# Nanobody Designs Against a DRBM Domain: Substitutions in the Three Binding Loops

## The surface and the starting design

The binder covers a patch of the target built from two helical stretches and neighbouring strands, with a loop and the chain's last residue at its margins. The patch is mixed in character: greasy side chains sit beside a lysine and a pair of aspartates. The target is a DRBM domain-containing protein from Mycenaceae, and the shown sequence may be one domain of it; domains of this family are best known for binding double-stranded RNA. The binder is a nanobody, a single antibody domain that reaches its target through three loops, CDR1, CDR2 and CDR3.

Target sequence: MASSVTRMNNYLQSKGQAHLLSWSESSSGPSNQIAWTIQCKVDGDVLGTGVADTKASAREAAASQALQTLGL

Starting design: QVQLVESGGGSAQPGGSLRLSCAVSGSGIVVLAAGWFRQAPGKQRELVARISRSGDDINYADSVKGRFTISRDNGWNTVYLQSNSLKPEDSAVYYCNVRVLNLETIRKAEYWGQGTQVTVSS

Computed backbone of the complex, before any changes:
């Protein structure tokens, strides 16, 4: 099954709006317990936020929440 | 198409309370932000309170801080303004405003309600 990140890209591509997808990234916490916070944005508006111990997992969580916001 | 219907306005005594509601209807949209504005006769429309989906940031005009509370239901189908400790200077027409994302086109648009009158007597 396609990842949530891939599904977000495909959805926006199907609307001709892939260029509107962007991400923010930040990290916090001690070096042995880094927490990544990633926001999935469409045209500058946050549609999903993910927090995880890796960037990839945080991005996937943010994309998953964004899909829920879009009703997908 | 999106429609906004405000309700909950009316008359109040100084120190009283009113709860304004804004029903948001329309298919194929996501509400990105909502707010309440007000306009008294002969004055410019002013922001009262705004709430955005981006981190659920909330902003109030200085004149209403501590007295008014903006909120929304989980689905963003209704936006509320709890207006406490009302003063005569709060008398105005209150307008709901939303910014939405259209799910078919991925374009943003703003919509306004028709307004609801709030009158605080002395």
């Amino acid at each position: 099954m396609a990842s949530s990140v891939t599904r977000m890209n495909n959805y926006l591509q199907s609307k001709g709006q892939a260029h509107l997808l962007s991400w923010s990234e930040s990290s916090s916490g001690p070096s042995n317990q880094i927490a990544w916070t990633i926001q999935c944005k469409v045209d500058g508006d946050v549609l999903g936020t993910g927090v995880a111990d890796t960037k990839a997992s945080a991005r996937e969580a943010a994309a998953s929440q964004a899909l829920q916001t879009l009703g997908l | 198409q999106v429609q906004l219907v405000e309700s909950g306005g009316g008359s109040a005594q100084p120190g009283g309370s009113l709860r304004l509601s804004c029903a948001v209807s329309g298919s194929g949209i996501v509400v990105l932000a909502a707010g309440w504005f007000r306009q008294a006769p002969g004055k410019q429309r002013e922001l009262v309170a705004r709430i955005s989906r981006s981190g659920d940031d909330i902003n109030y005009a200085d004149s209403v801080k501590g007295r008014f509370t903006i909120s929304r239901d989980n689905g963003w189908n209704t936006v509320y303004l709890q207006s406490n400790s009302l003063k005569p200077e709060d008398s105005a027409v209150y307008y709901c405003n939303v910014r939405v994302l259209n799910l078919e086109t991925i374009r943003k648009a703003e919509y306004w309600g028709q307004g609801t009158q709030v009158t605080v007597s002395s």

Numbering runs sequentially along each chain as shown, not by an antibody scheme. Nothing here was measured: the structures and the effects of every substitution came from a structure prediction model, and no binding experiment was done.

In the starting model, binder Val30 and Leu32 in CDR1 lay against target Thr69 and Asp45. In CDR2, binder Arg53 also touched Thr69, while the side chain of Ser54 hydrogen-bonded to the backbone of target Val46. CDR3 supplied the rest. Its Leu103 met target Leu70 and hydrogen-bonded through its backbone to Tyr11; Thr105 made a backbone hydrogen bond to Gln17; Ile106 sat among Tyr11, Leu12, Lys15 and Gln17. Two positive binder residues faced the target's acidic side: Arg99 paired with Asp45, and Lys108 with both Asp43 and Asp45. This starting design was the first baseline.

## Design 1: S54F + L103V

Predicted interface score for S54F + L103V against the target: likely far better than that of the baseline. The pair was carried forward as the new baseline. In CDR2, Ser54 had offered a small polar side chain that hydrogen-bonded to the backbone of Val46. Phe54 gave up that bond and spread over Val46, Leu47 and Gly48. In CDR3, Val103 kept the backbone hydrogen bond to Tyr11 and touched the Tyr11 side chain as well as Leu70. Binder Val30 also gained contact with Leu70. A larger nonpolar surface at position 54 probably suited this greasy strand, but the two substitutions came together and their shares cannot be separated here.

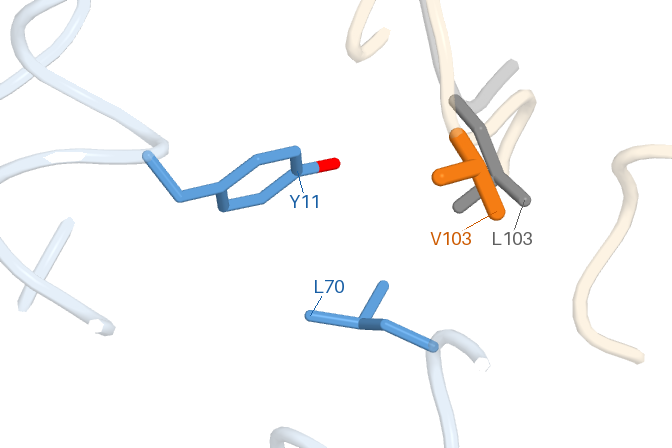
Close-up of L103V near target residues Tyr11 and Leu70, with the old side chain in gray, the new one in orange and the target's residues in blue. Each close-up shows one of several predicted models, with close polar atoms joined by dashes; some don't hold up in repeat predictions, and the text doesn't count them.

## Design 2: L32I

Per the model, binding after L32I, relative to the baseline, moved downward. The baseline was kept. Leu32 in CDR1 rested against target Asp45, and Ile32 did the same. Elsewhere, binder Ile106 picked up a contact with Leu20. Both side chains are nonpolar and similar in size, so the listed contacts do not account for the loss; the different branching of isoleucine may have fitted less well.

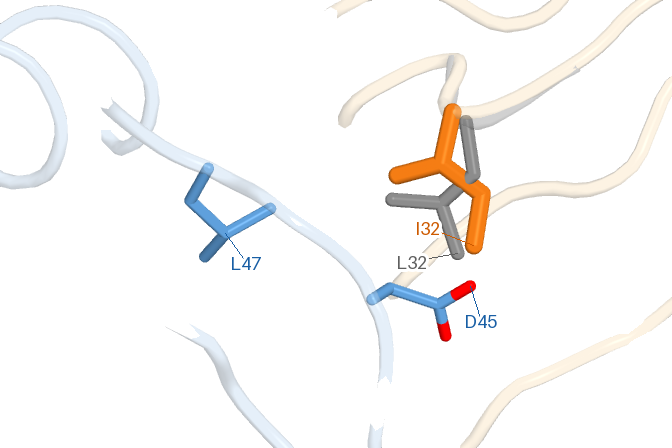
Close-up of L32I with target residues Asp45 and Leu47.

## Design 3: V30I + I106A

V30I + I106A was predicted to leave binding to the target about unchanged. The baseline stayed in place. In CDR1, Ile30 held the same two neighbours as Val30, target Thr69 and Leu70. In CDR3, Ile106 had touched Tyr11, Leu12 and Lys15; the much smaller Ala106 lost Leu12 but met Gln17. Binder Val103 lost its contact with Leu70. The contacts do not show why so much trimming cost so little, and one substitution may have masked the effect of the other.

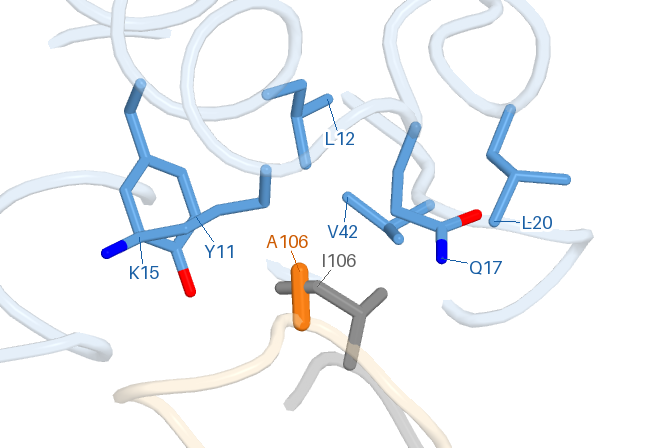
Close-up of I106A with target residues Tyr11, Leu12, Lys15, Gln17, Leu20 and Val42.

## Design 4: L101G + V103I

L101G + V103I: a much worse binder, by the model's estimate. The baseline was unchanged. Leu101, in CDR3, had only grazed target Leu47 and Leu70. Val103 was more engaged, with its backbone hydrogen bond to Tyr11 and its side chain against Tyr11 and Leu70. With both replaced, the model no longer placed the binder dependably, so no new contacts can be read. Glycine has no side chain and tends to make a loop more flexible, which may have contributed, though the pair does not show which substitution did the damage.

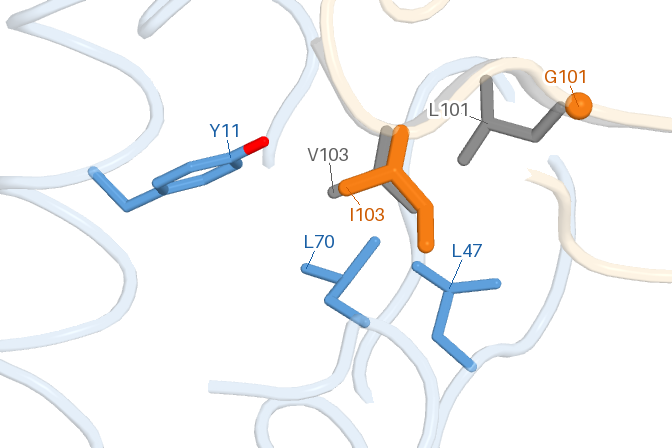
Close-up of V103I and L101G with target residues Tyr11, Leu47 and Leu70.

## Design 5: E104Y

Once the E104Y variant was considered, binding of the binder to the target was expected to decrease relative to the baseline. The baseline was retained. Glu104 in CDR3 had formed a salt bridge with target Lys15. Tyr104 only brushed against that lysine. The simplest inference is charge: glutamate is negative and lysine positive, whereas tyrosine is neutral and cannot replace the attraction.

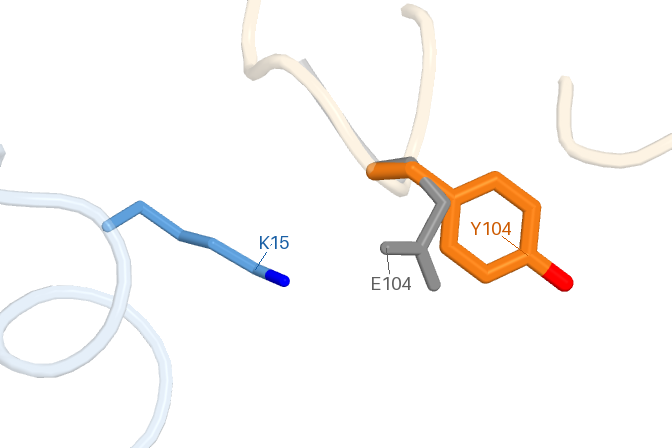
Close-up of E104Y with target residue Lys15.

## Design 6: V30L + I106M

It would seem from the model that V30L + I106M left affinity for the target lower. The baseline carried on. Met106 reached further than Ile106, adding Gln17, Val42 and Leu70 to Tyr11, Leu12 and Lys15. In CDR1, however, Leu30 kept Thr69 and lost Leu70, and binder Val103 lost its contact with the Tyr11 side chain. More contacts at one position did not bring a better prediction overall. Methionine's flexibility could have offset its reach, but V30L may equally have been responsible.

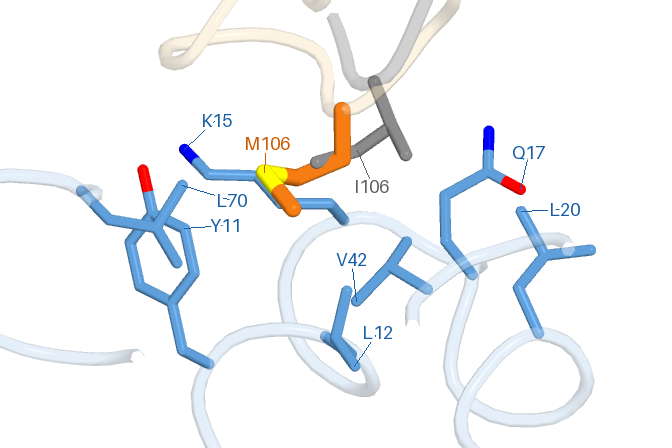
Close-up of I106M with target residues Tyr11, Leu12, Lys15, Gln17, Leu20, Val42 and Leu70.

## Design 7: L101M

Predicted interface score for L101M against the target: likely about equal to that of the baseline. The baseline did not change. Leu101 made only light contact with target Leu47 and Leu70. Met101 added equally light contact with Tyr11 and Val42. Both side chains are nonpolar and neither was firmly engaged, which probably explains why the exchange mattered little.

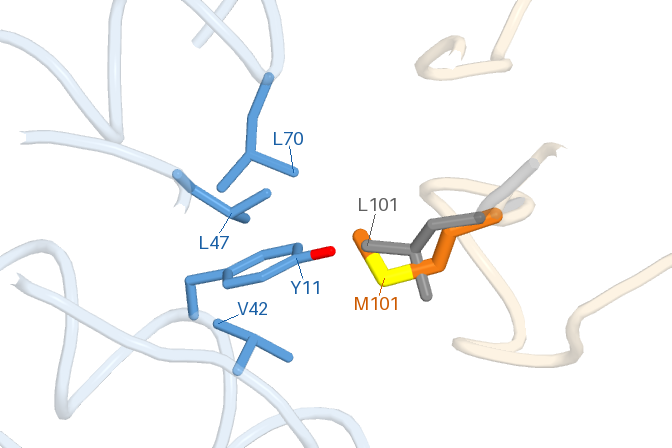
Close-up of L101M with target residues Tyr11, Val42, Leu47 and Leu70.

## Design 8: L32N + I106N

Per the model, binding after L32N + I106N, relative to the baseline, moved sharply downward. The baseline remained. Leu32 had lain against target Asp45, and Ile106 had covered Tyr11, Leu12 and Lys15. With asparagine at both positions, the binder had no reliable placement on the target, and the old contacts could not be traced. Two nonpolar side chains became polar at once, which probably removed much of the greasy contact, but the result cannot be assigned to either position.

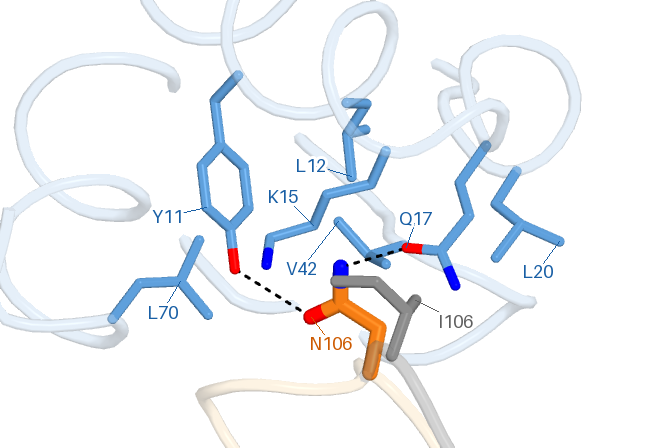
Close-up of I106N with target residues Tyr11, Leu12, Lys15, Gln17, Leu20, Val42 and Leu70.

## Design 9: V30L + V103L

V30L + V103L was predicted to weaken binding to the target. The baseline was held. Leu30 kept Thr69 but not Leu70. Leu103 preserved the backbone hydrogen bond to Tyr11, yet its side chain no longer rested on Tyr11 or Leu70. Nearby, Glu104 lost its salt bridge with Lys15, while Thr105 gained a backbone hydrogen bond to Gln17. The bulkier leucines may have crowded this part of the interface; the pairing leaves open which one mattered more.

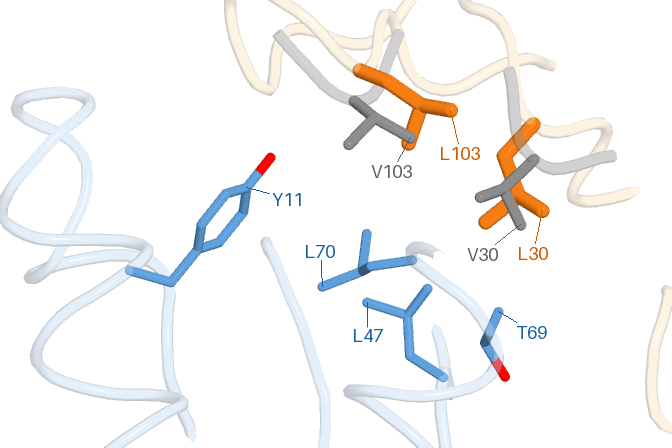
Close-up of V103L and V30L with target residues Tyr11, Leu47, Thr69 and Leu70.

## Design 10: V30H

V30H: a far worse binder, as predicted. The baseline was kept. Val30 had touched target Thr69 and Leu70 from CDR1. With His30, the modelled complex was too uncertain to yield contacts. Only one residue changed, so the effect belongs to this position. Histidine is larger and more polar than valine, a likely mismatch beside Leu70.

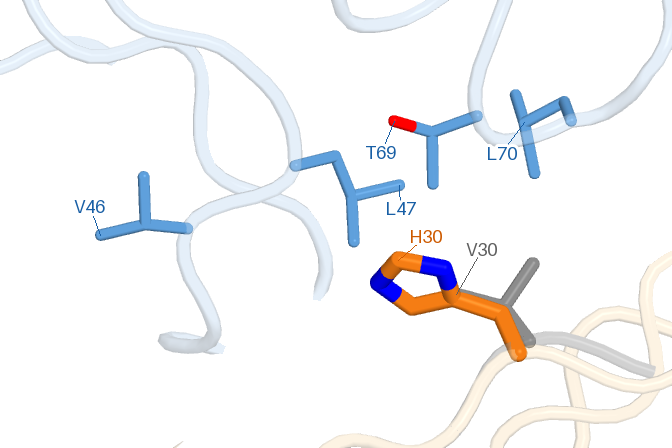
Close-up of V30H with target residues Val46, Leu47, Thr69 and Leu70.

## Design 11: A33P + I106L

Once the A33P + I106L variant was considered, binding of the binder to the target was expected to increase relative to the baseline. Both substitutions were carried into a new baseline. Residue 33 in CDR1 had no lasting contact with the target, either as alanine or as proline. In CDR3, Leu106 kept Tyr11, Leu12 and Lys15 and added Gln17, while binder Phe54 gained contact with Gln65. Leucine is as nonpolar as isoleucine but branches differently, which may have let it cover this helical surface better. Proline could have acted by stiffening its loop, and the pair does not settle the matter.

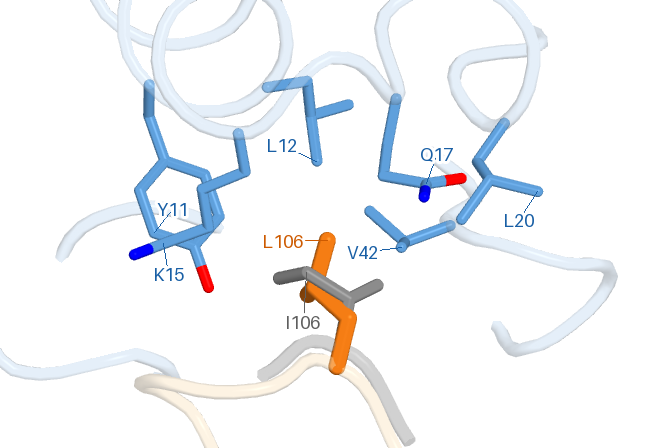
Close-up of I106L with target residues Tyr11, Leu12, Lys15, Gln17, Leu20 and Val42.

## Design 12: F54R + V103R

It would seem, on the model's evidence, that F54R + V103R left affinity for the target much lower. The baseline stood. Phe54 had covered Val46, Leu47, Gly48 and Gln65; Arg54 lost all four and instead touched and hydrogen-bonded to Thr49. Arg103 kept its backbone hydrogen bond to Tyr11 and its contact with Leu70, but lost the Tyr11 side chain. Other binder residues loosened too: Val30 lost Leu70, Glu104 its salt bridge with Lys15, and Leu106 its contact with Leu12. Putting two positive charges where nonpolar side chains had been was probably costly, though the shares are unknown.

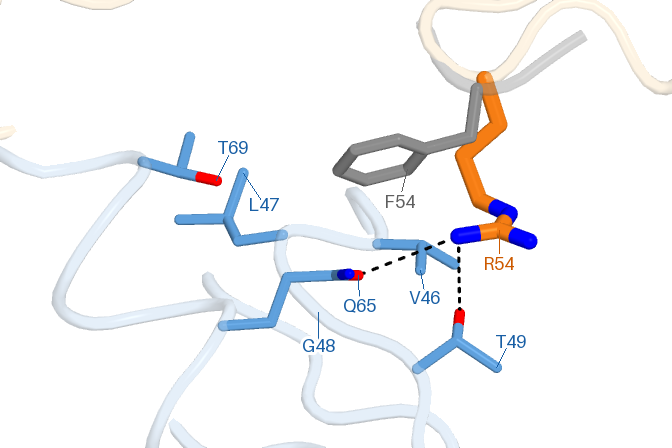
Close-up of F54R with target residues Val46, Leu47, Gly48, Thr49, Gln65 and Thr69.

## Design 13: L32Y + K108I

Predicted interface score for L32Y + K108I against the target: likely far worse than that of the baseline. The baseline was unaltered. Leu32 had rested on Asp45. Lys108, in CDR3, had hydrogen-bonded to the backbone of Asp43 and formed salt bridges with Asp43 and Asp45. After the change, the model gave no trustworthy arrangement of the two proteins. Isoleucine carries no charge to answer the two aspartates, a probable part of the loss, but the tyrosine may also have contributed.

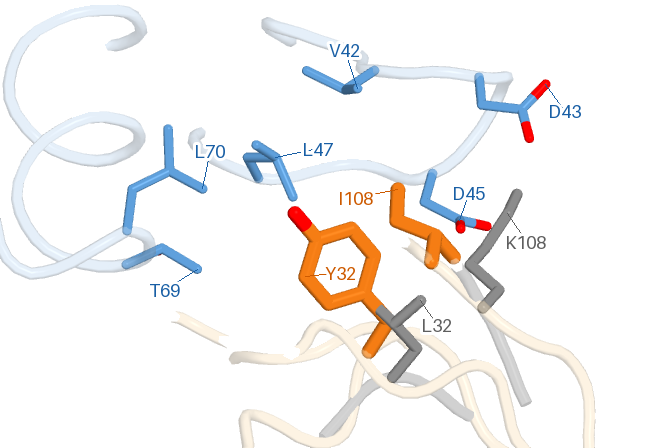
Close-up of K108I and L32Y with target residues Val42, Asp43, Asp45, Leu47, Thr69 and Leu70.

## Design 14: V103L

Per the model, binding after V103L, relative to the baseline, moved far downward. The baseline was not replaced. Leu103 still touched Leu70, but lost both the side-chain contact and the backbone hydrogen bond to Tyr11. Glu104 lost its salt bridge and backbone hydrogen bond to Lys15, and Val30 lost Leu70. New polar contacts, Asp56 to Gln39 and Arg99 to Asp45, did not make up the difference. As a lone substitution, this one isolates position 103: the larger leucine seems to have disturbed its neighbours as well as its own contacts.

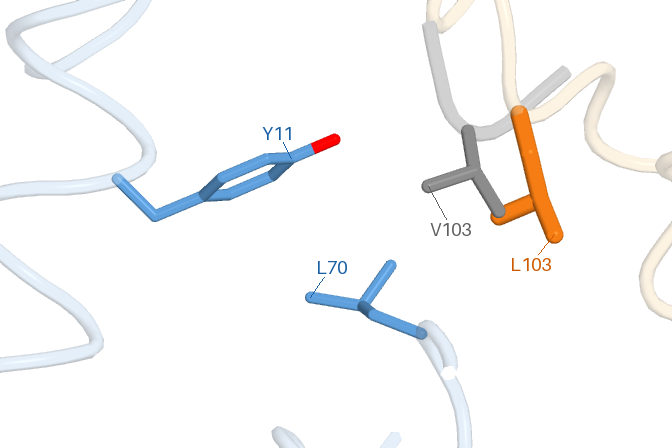
Close-up of V103L with target residues Tyr11 and Leu70.

## Design 15: R53L

R53L was predicted to strengthen binding to the target. It was carried forward, giving a new baseline. Arg53 in CDR2 had lain against target Thr69; Leu53 turned to Leu47 instead. The likely reason is polarity: an uncharged, nonpolar side chain suits a leucine neighbour better than a positive one does. No other substitution was involved, so the gain belongs to this position.

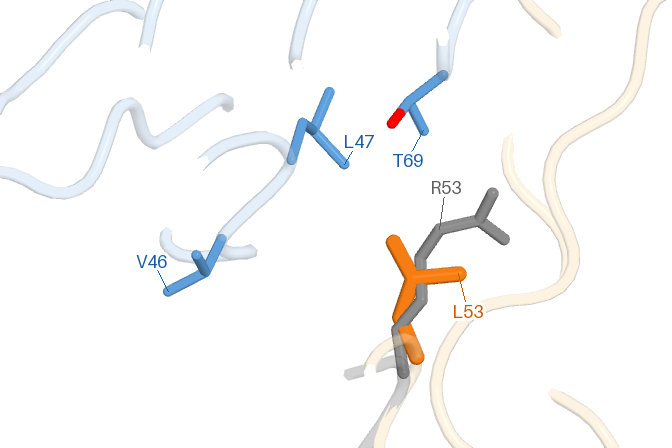
Close-up of R53L with target residues Val46, Leu47 and Thr69.

## Design 16: V30I

V30I: a worse binder, according to the prediction. The baseline was preserved. Ile30 touched Thr69 and Leu70, just as Val30 had, so the contacts do not explain the drop. Isoleucine is slightly larger, and a tight fit at this point is one possibility.

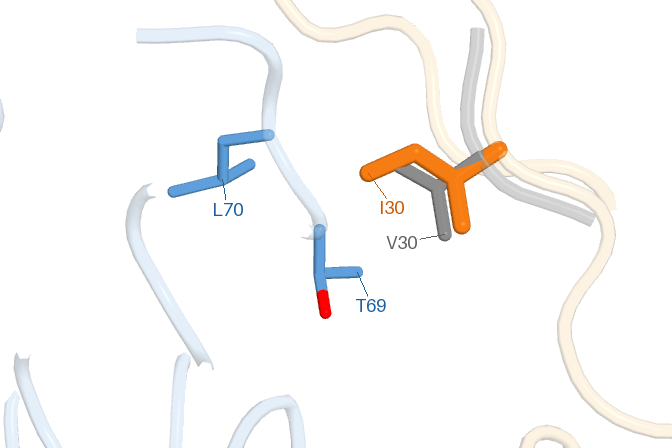
Close-up of V30I with target residues Thr69 and Leu70.

## Design 17: L101F

Once the L101F variant was considered, binding of the binder to the target was expected to stay about level with the baseline. The baseline was left as it was. Leu101 had made only passing contact with Leu47 and Leu70, whereas Phe101 settled more firmly against Val42 and Leu70. The aromatic ring found nonpolar company, but the firmer contact brought no predicted gain, and the contacts do not say what offset it.

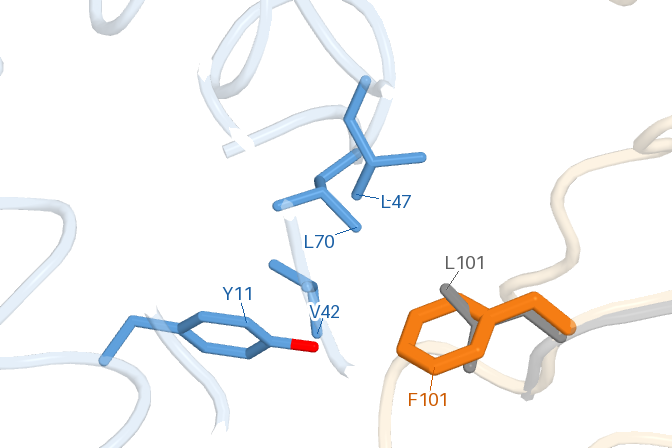
Close-up of L101F with target residues Tyr11, Val42, Leu47 and Leu70.

## Design 18: F54I + V103I

It would seem from the prediction that F54I + V103I left affinity for the target lower. The baseline persisted. Ile54 kept only Val46 from the set that Phe54 had covered, losing Leu47, Gly48 and Gln65. Ile103 kept its backbone hydrogen bond to Tyr11 and its contact with Leu70, but not the Tyr11 side chain. Glu104 lost its backbone hydrogen bond to Lys15. Leu53 gained Thr69, and Asp56 gained a hydrogen bond to Gln39. The smaller, non-aromatic side chain at 54 probably covered less of the strand, though V103I may share the cost.

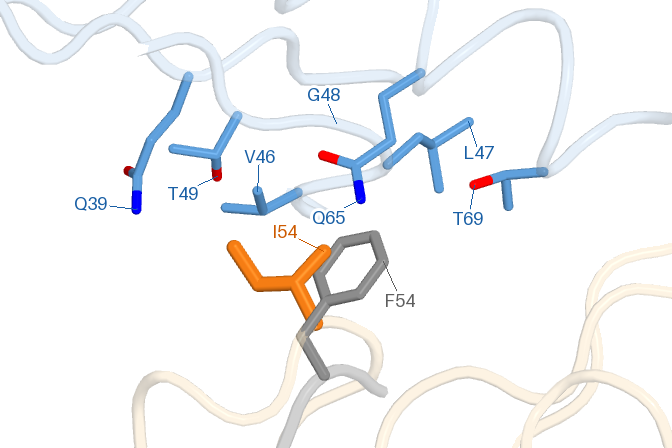
Close-up of F54I with target residues Gln39, Val46, Leu47, Gly48, Thr49, Gln65 and Thr69.

## Design 19: L32K + K108M

Predicted interface score for L32K + K108M against the target: likely far worse than that of the baseline. The baseline remained in force. Leu32 had rested on Asp45, and Lys108 had engaged Asp43 and Asp45 through its charge and a hydrogen bond to the Asp43 backbone. With the substitutions, the predicted complex lost its definition and no contacts could be assigned. Methionine cannot supply the missing charge, and a lysine at position 32 evidently did not compensate for it in the model.

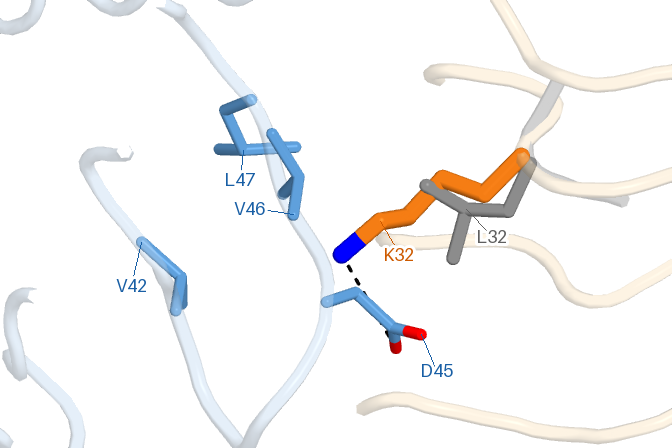
Close-up of L32K with target residues Val42, Asp45, Val46 and Leu47.

## The final design

The best design combined S54F, L103V, A33P, I106L and R53L. It was predicted to bind far better than the starting design, with a confidently modelled interface.

Final design: QVQLVESGGGSAQPGGSLRLSCAVSGSGIVVLPAGWFRQAPGKQRELVARISLFGDDINYADSVKGRFTISRDNGWNTVYLQSNSLKPEDSAVYYCNVRVLNVETLRKAEYWGQGTQVTVSS

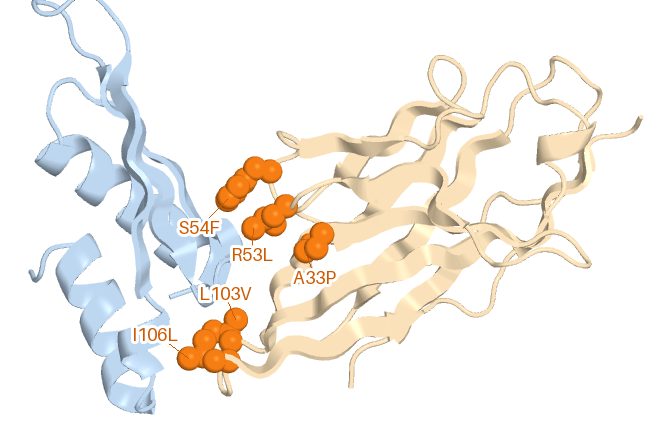
The whole final complex, with the target in pale blue, the binder in pale orange and the side chains that differ from the start shown as orange spheres.

## What this target wants from a binder

The predictions favor a nonpolar core with charges at its edges. In CDR2, position 54 appears to want a broad aromatic side chain over target Val46, Leu47, Gly48 and Gln65. Phenylalanine arrived in a strongly favored pair, and arginine and isoleucine appeared only in pairs that fell, so this lesson is likely but not isolated. Position 53 is clearer: leucine beside target Leu47 was favored over arginine on its own.

In CDR1, position 30 favors valine near Thr69 and Leu70. Isoleucine alone was worse and histidine alone far worse; leucine appeared only in weakened pairs, and isoleucine held level once, alongside I106A. Position 32 favors leucine beside Asp45: isoleucine alone was worse, while asparagine, tyrosine and lysine were tried only in pairs that fell far.

In CDR3, position 103 favors compact valine against Tyr11 and Leu70, since leucine alone was far worse. Position 104 favors a negative residue to meet Lys15. Position 106 seems to favor leucine across Tyr11, Leu12, Lys15 and Gln17, though every change there came with another. Position 108 probably needs its positive lysine for Asp43 and Asp45; both uncharged replacements fell far, each with a partner. Position 101 tolerated methionine and phenylalanine without gain.

What the predictions advise against is polar or charged side chains in the nonpolar core, loss of the edge charges, and extra bulk at positions 30 and 103. They also caution against counting contacts alone, because several designs gained neighbours without gaining predicted affinity.